# Side-chain substitutions in a minibinder against an Immunity protein 30 domain-containing protein

Target, an Immunity protein 30 domain-containing protein from Lachnospiraceae: MLNTVKNIINKRVKLHEEDYYRIEECRNELIEILSKDELLTIDILNQLDDEEISYVSEVFEEIADNLNSVNYIDCLEKIYIKYPHLLLKYAIEAAKNNTDM

Starting minibinder, 92 residues: MSEEEEERLERVRRQAFRAALAFGSAIRRRMEKNGGELTEEELEEFRELYERAREYYAERGISLSSDLSSFIEALIDLEDLTEEEVLALLSQ

Co-folded model of the target and the binder:
């Protein structure tokens, strides 16, 4: 699963910004995989670098809505501490709003 | 400039752009939840986070706009910013 997620991210990175349909497809693939199981998702996210996290952050909110997991939110907050330069604190707060705390 | 250095700068520039885009989107969402306003405390927190990121990227050769107030005002005045419009605001 980790390699599958990294391959989808790499595909997303290479798409031109105006390629809305292929970008949406990549986002939906990430949501599907990362919404299956909270422990699998946390394990995968902890193995991504800052560039990969930047692209997955596009769908943090949808994953949060699907998982409804406090543990997933805790994982995201630790990612924020690790990569503060990505400016994701408030995107993570939006994901928290989709989660029953 | 070497090919490796050019690739590093392009990667950092892309990171900076994407971080600023996420930041602007987050500000807009917070304002929408608050009924169109940010509290003074929220403004100071956003300013602090933005300045830390701006310093990070400046150390790596990428300059972000120093005028966060103009960025926030643009979000308040434009109810539906396109991705392209956000890019234009951040590319000063």
């Amino acid at each position: 699963m980790l390699n599958t997620v990294k391959n989808i991210i790499n595909k997303r990175v290479k798409l031109h910004e105006e390629d809305y349909y292929r970008i949406e497809e990549c986002r939906n693939e990430l949501i599907e995989i990362l919404s299956k199981d909270e422990l699998l998702t946390i394990d995968i996210l902890n193995q991504l670098d800052d560039e990969e996290i930047s692209y997955v952050s596009e769908v943090f909110e949808e994953i949060a809505d699907n998982l409804n997991s406090v543990n997933y939110i805790d994982c995201l907050e630790k990612i924020y501490i690790k990569y503060p330069h990505l400016l994701l604190k408030y995107a993570i707060e939006a994901a928290k709003n989709n989660t029953d705390m | 400039m070497s090919e490796e250095e050019e690739e590093r700068l392009e990667r950092v520039r892309r990171q900076a752009f994407r971080a600023a885009l996420a930041f602007g989107s987050a500000i807009r969402r917070r304002m929408e939840k608050n009924g169109g306003e940010l509290t003074e405390e929220e403004l100071e927190e956003f300013r602090e986070l933005y300045e830390r990121a701006r310093e990070y990227y400046a150390e790596r050769g990428i300059s972000l706009s120093s005028d966060l107030s103009s960025f926030i005002e643009a979000l308040i005045d434009l109810e539906d910013l396109t991705e392209e419009e956000v890019l234009a605001l951040l590319s000063q």

The site on the target was mostly helical and had two regions. One was largely acidic and included Asp50, Glu51, Ser54, Tyr55 and Glu58. The other offered the rings and nonpolar side chains of Pro84, His85, Leu86, Leu87 and Tyr90, alongside the charged Lys89 and Glu93. Helix 1 of the binder reached both regions, while helix 2 lay against the second.

Each variant made one substitution in the running best and was compared with it. All structures and binding effects described here were computed rather than measured, so however plausible, they remain predictions.

## 1. R52I

The R52I substitution in helix 2 ranked higher than the starting design. Arg52 had only grazed the target's Pro84, whereas isoleucine packed against it. A compact, nonpolar side chain probably suited the proline ring better than a long, charged one. This variant became the running best.

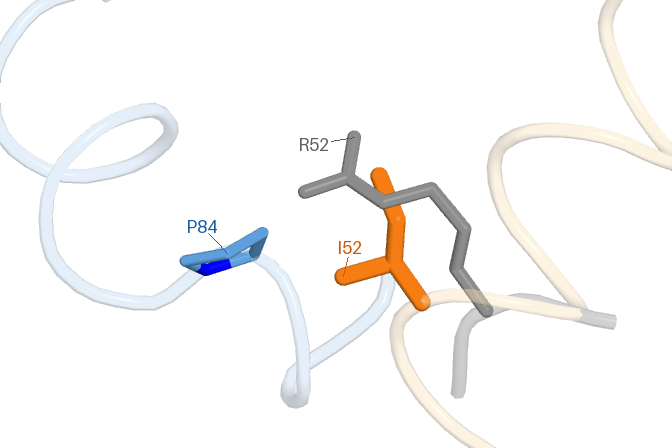
R52I beside target Pro84, with the old side chain in gray, the new one in orange and the target in blue. In every panel, a dashed line is a polar contact in that particular model; the text counts only contacts that most of the models share.

## 2. A53E

At the next position, A53E ranked far lower. Ala53 had nestled against the target's His85 and Leu87, but with glutamate there the binder could not be placed reliably on the target. A larger, charged group was probably hard to accommodate in this close contact. Alanine stayed.

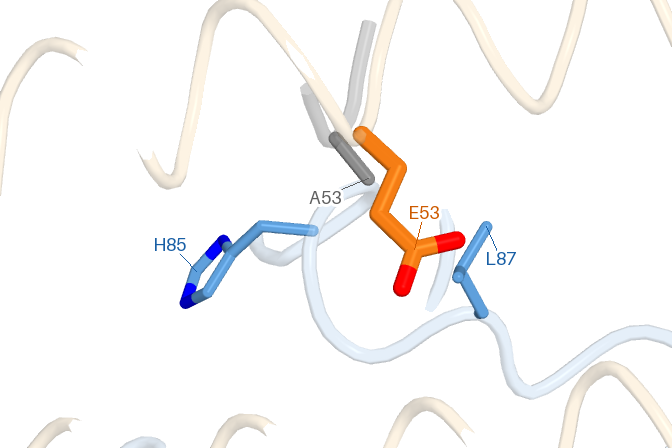
A53E laid onto the earlier design's pose, with target His85 and Leu87.

## 3. R11G

The helix 1 variant R11G ranked lower and was dropped. In the running best, Arg11 touched the target's Glu51 only lightly, and glycine made no lasting contact. So small a loss hardly explained the result. Removing a positive charge near an acidic surface may have mattered, as may glycine's tendency to destabilize helices.

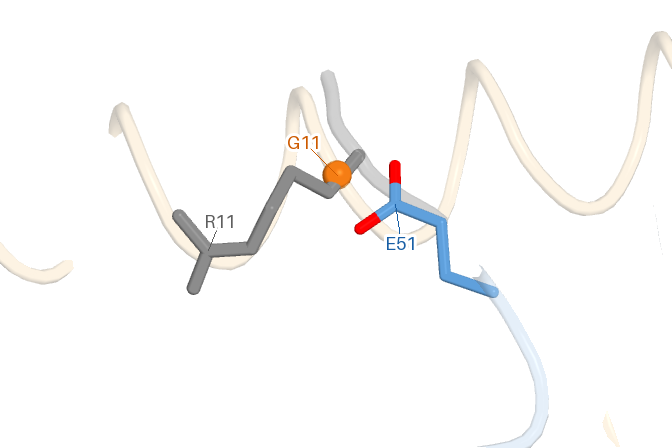
R11G with target Glu51.

## 4. L49D

With L49D in helix 2, the design ranked higher. Leu49 had rested against the target's Lys89, and aspartate formed a salt bridge with that residue instead. Pairing with the lysine's charge was apparently worth more than nonpolar contact with it. L49D was carried forward alongside R52I.

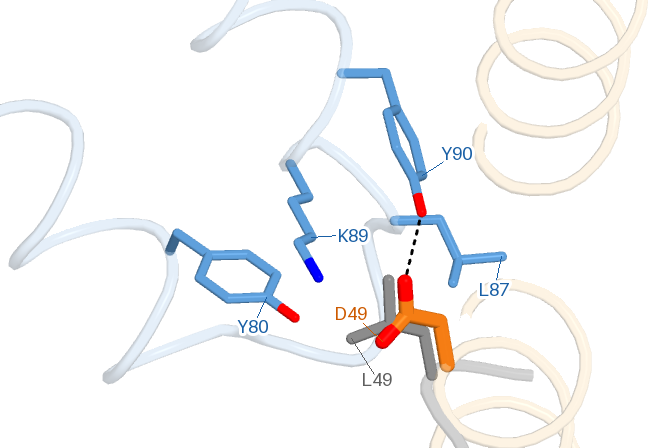
L49D with target Tyr80, Leu87, Lys89 and Tyr90.

## 5. Q15Y

Q15Y, in helix 1, ranked far lower than the running best. Gln15 had formed a hydrogen bond with the target's Asp50, while the tyrosine variant yielded no trustworthy arrangement of the complex. The ring may have been too bulky, although there were no reliable new contacts to confirm this. The variant was discarded.

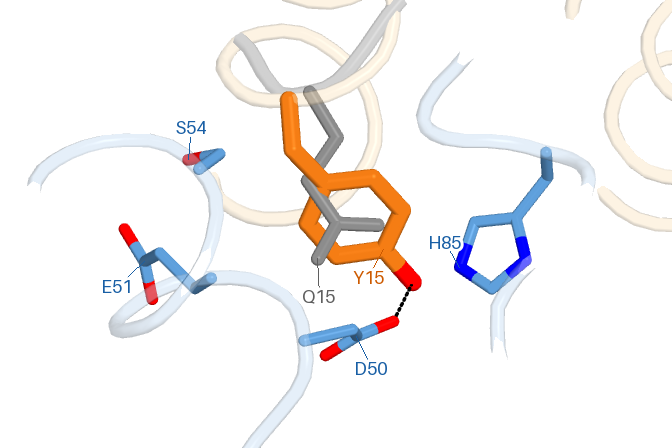
Q15Y with target Asp50, Glu51, Ser54 and His85.

## 6. F46H

The helix 2 substitution F46H ranked far lower. Both phenylalanine and histidine packed against the target's Tyr90, and the binder's Asp49 even gained a hydrogen bond to target Tyr80. The contacts therefore did not account for the fall. Possibly the smaller, more polar ring supported the local hydrophobic packing less well. Phe46 was retained.

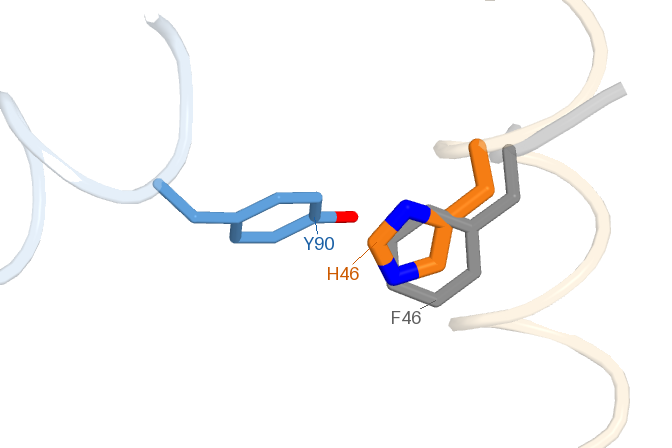
F46H with target Tyr90.

## 7. Q15L

The Q15L variant ranked higher. It gave up the glutamine's hydrogen bond to target Asp50, and leucine lay against both Asp50 and Glu51 instead. Even acidic side chains have nonpolar carbons near the backbone, and leucine may have covered these while fitting where tyrosine could not. Q15L joined R52I and L49D in the running best.

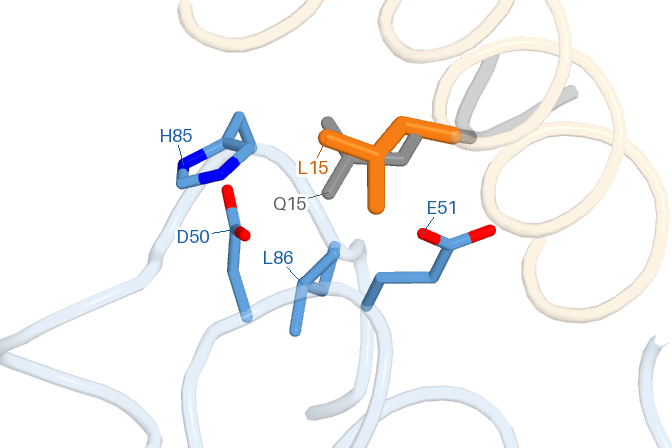
Q15L with target Asp50, Glu51, His85 and Leu86.

## 8. A53L

Introducing A53L gave a design that ranked lower. Like alanine, leucine contacted the target's His85 and Leu87, but its surroundings changed. Binder Glu45 gained packing and a salt bridge with target Lys89, and binder Asp49 met target Leu87. Meanwhile, binder Ala19 lost target Leu86 and Leu87, and binder Tyr57 no longer packed against target His85. The extra bulk probably shifted the interface, consistent with the result for glutamate. Ala53 again stayed.

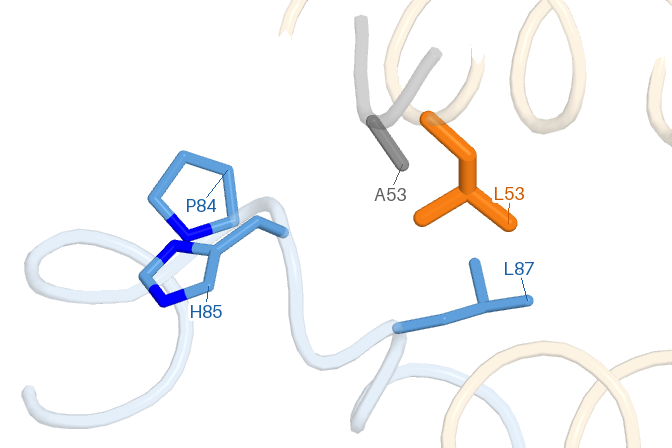
A53L with target Pro84, His85 and Leu87.

## 9. E37R

E37R, a charge reversal in a binder loop, left the ranking essentially unchanged and was not adopted. Neither side chain made a persistent contact with the target. Elsewhere, a salt bridge between binder Arg29 and target Glu61 disappeared at no evident cost.

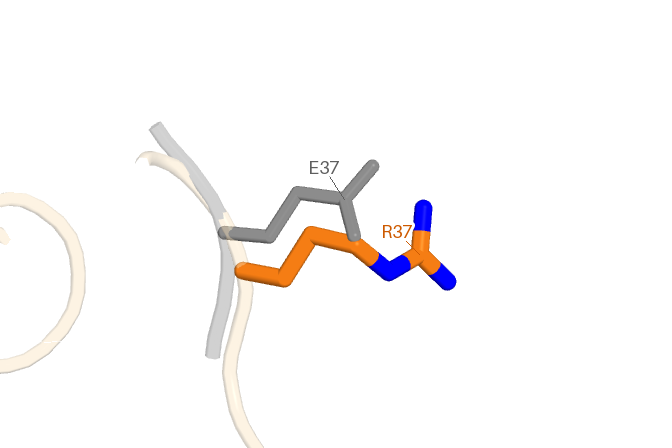
E37R, with no target residue near enough to be drawn.

## 10. F23Y

In helix 1, F23Y ranked lower. Both rings sat against the target's Leu87, so the contacts offered no explanation. One possibility was that the added hydroxyl lost access to water without finding a hydrogen-bond partner. The running best kept phenylalanine.

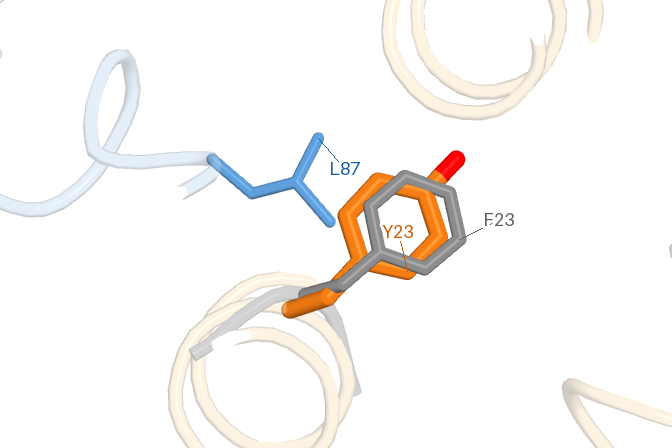
F23Y with target Leu87.

## 11. R29M

The R29M variant ranked about level with the running best. In helix 1, it exchanged the salt bridge to target Glu61 for a glancing contact between methionine and target Tyr90. This suggested again that the bridge contributed little. The substitution was not kept.

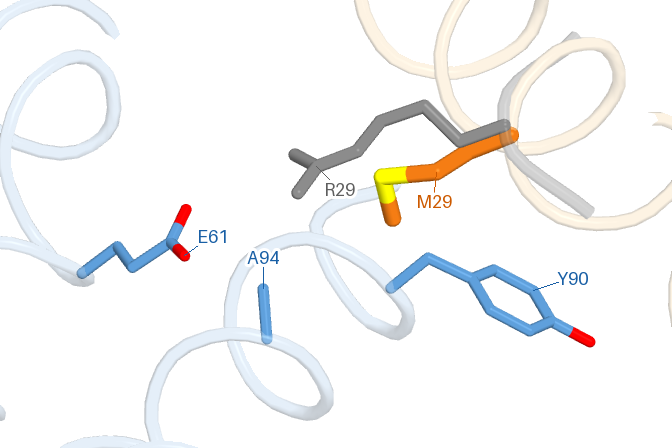
R29M with target Glu61, Tyr90 and Ala94.

## 12. L15F

With L15F, the design ranked far lower, and leucine stayed. Phenylalanine preserved the packing against target Asp50 and Glu51, but binder Ala53 lost its contact with target His85. Together with Q15Y, this suggested that position 15 had room for leucine, whereas a rigid aromatic ring disturbed the fit.

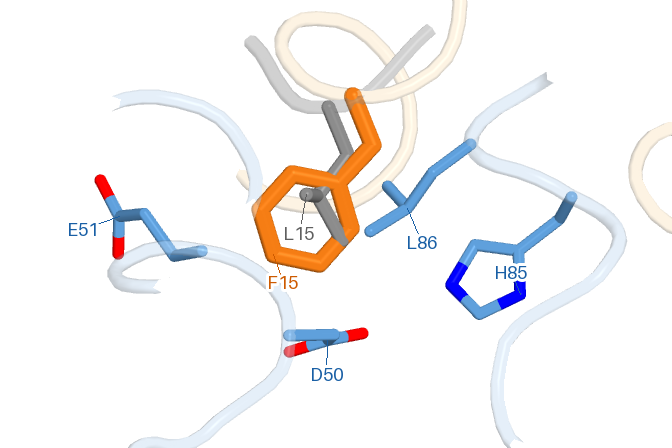
L15F with target Asp50, Glu51, His85 and Leu86.

## 13. A26M

A26M in helix 1 made no clear difference to the ranking. Alanine had contacted the target's Tyr90, and methionine reached Lys89 as well. Binder Arg14 gained packing against target Val13, and binder Glu45 formed a salt bridge with target Lys89, while binder Arg29 lost its bridge to target Glu61. The added contacts brought no net benefit, and alanine remained.

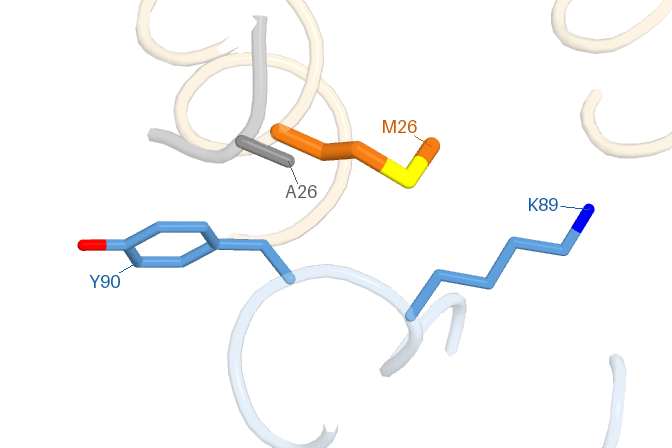
A26M with target Lys89 and Tyr90.

## 14. Y50F

The helix 2 variant Y50F ranked about the same and was set aside. Either ring merely brushed the target's Leu87, so the hydroxyl seemed to matter little here.

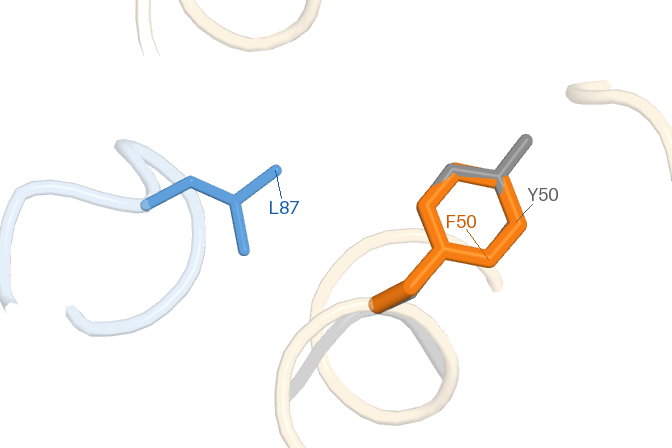
Y50F with target Leu87.

## 15. R30E

Reversing a helix 1 charge with R30E scarcely moved the ranking. Arg30 had formed a salt bridge with target Glu93, whereas glutamate found no stable partner on the target. As with A26M, binder Arg14 met target Val13, binder Glu45 paired with target Lys89, and binder Arg29 parted from target Glu61. Either the lost bridges were minor or the gains offset them. Arginine was kept.

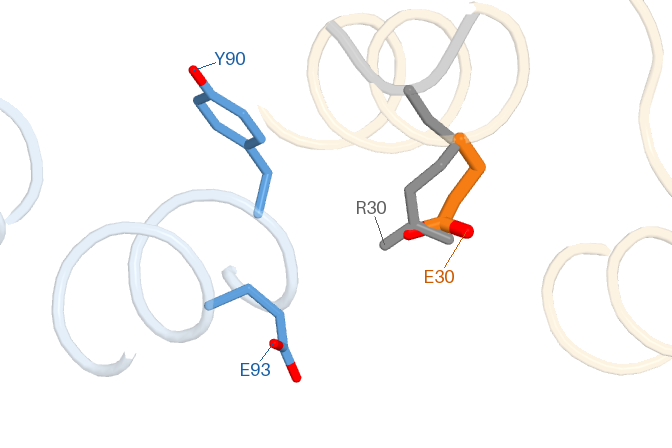
R30E with target Tyr90 and Glu93.

## 16. E84K

E84K, in the binder's helix 4, ranked on a par with the running best and was not carried forward. Neither residue engaged the target consistently. The bridge from binder Arg29 to target Glu61 was again lost without apparent penalty.

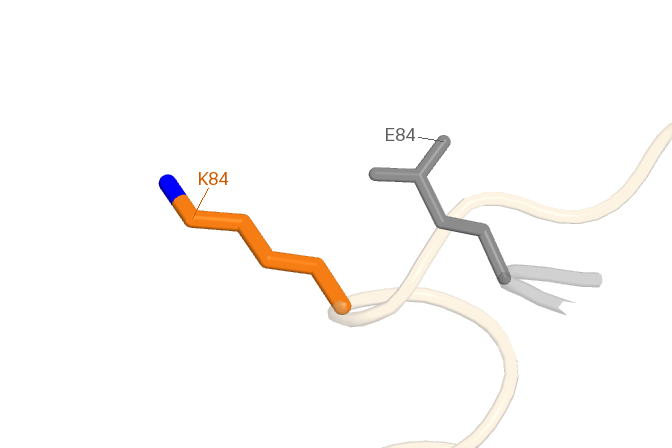
E84K with the old binder laid onto the new pose and no target residue near enough to be drawn.

## The final design and what the target favored

The overall best design carried Q15L/L49D/R52I and ranked far higher than the start, with a confidently predicted interface.

Final sequence: MSEEEEERLERVRRLAFRAALAFGSAIRRRMEKNGGELTEEELEEFREDYEIAREYYAERGISLSSDLSSFIEALIDLEDLTEEEVLALLSQ

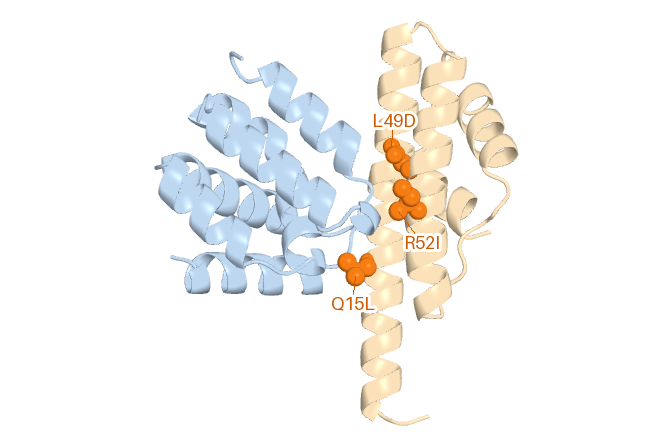
The whole final complex, with the target in pale blue, the binder in pale orange and the Q15L/L49D/R52I side chains as orange spheres.

At the target's acidic region, the predictions favored a medium-sized aliphatic residue among arginines. Binder Leu15 covered target Asp50 and Glu51, and in the final model binder Arg11 formed salt bridges with both and with target Asp49. Binder Arg14 paired with target Glu51, while binder Arg18 engaged target Ser54, Tyr55 and Glu58, although neither of these two arginines was varied.

Along the target's stretch from Pro84 to Tyr90, the predictions favored closely fitted nonpolar binder residues: Ile52 against the proline, a small Ala53 against His85 and Leu87, and Phe23 against Leu87. Phenylalanine was also preferred to histidine at binder position 46, though its contact with target Tyr90 was absent from the final model. Binder Ala19, Tyr56 and Tyr57 added contacts that went untested. Opposite target Lys89, an acidic residue at binder position 49 was favored over leucine.

The changes to avoid, by these predictions, were aromatic rings at binder position 15, bulk or negative charge at 53, more polar rings at 23 and 46, and glycine at 11. The substitutions tried at 26, 29, 30, 37, 50 and 84 made little difference to predicted binding.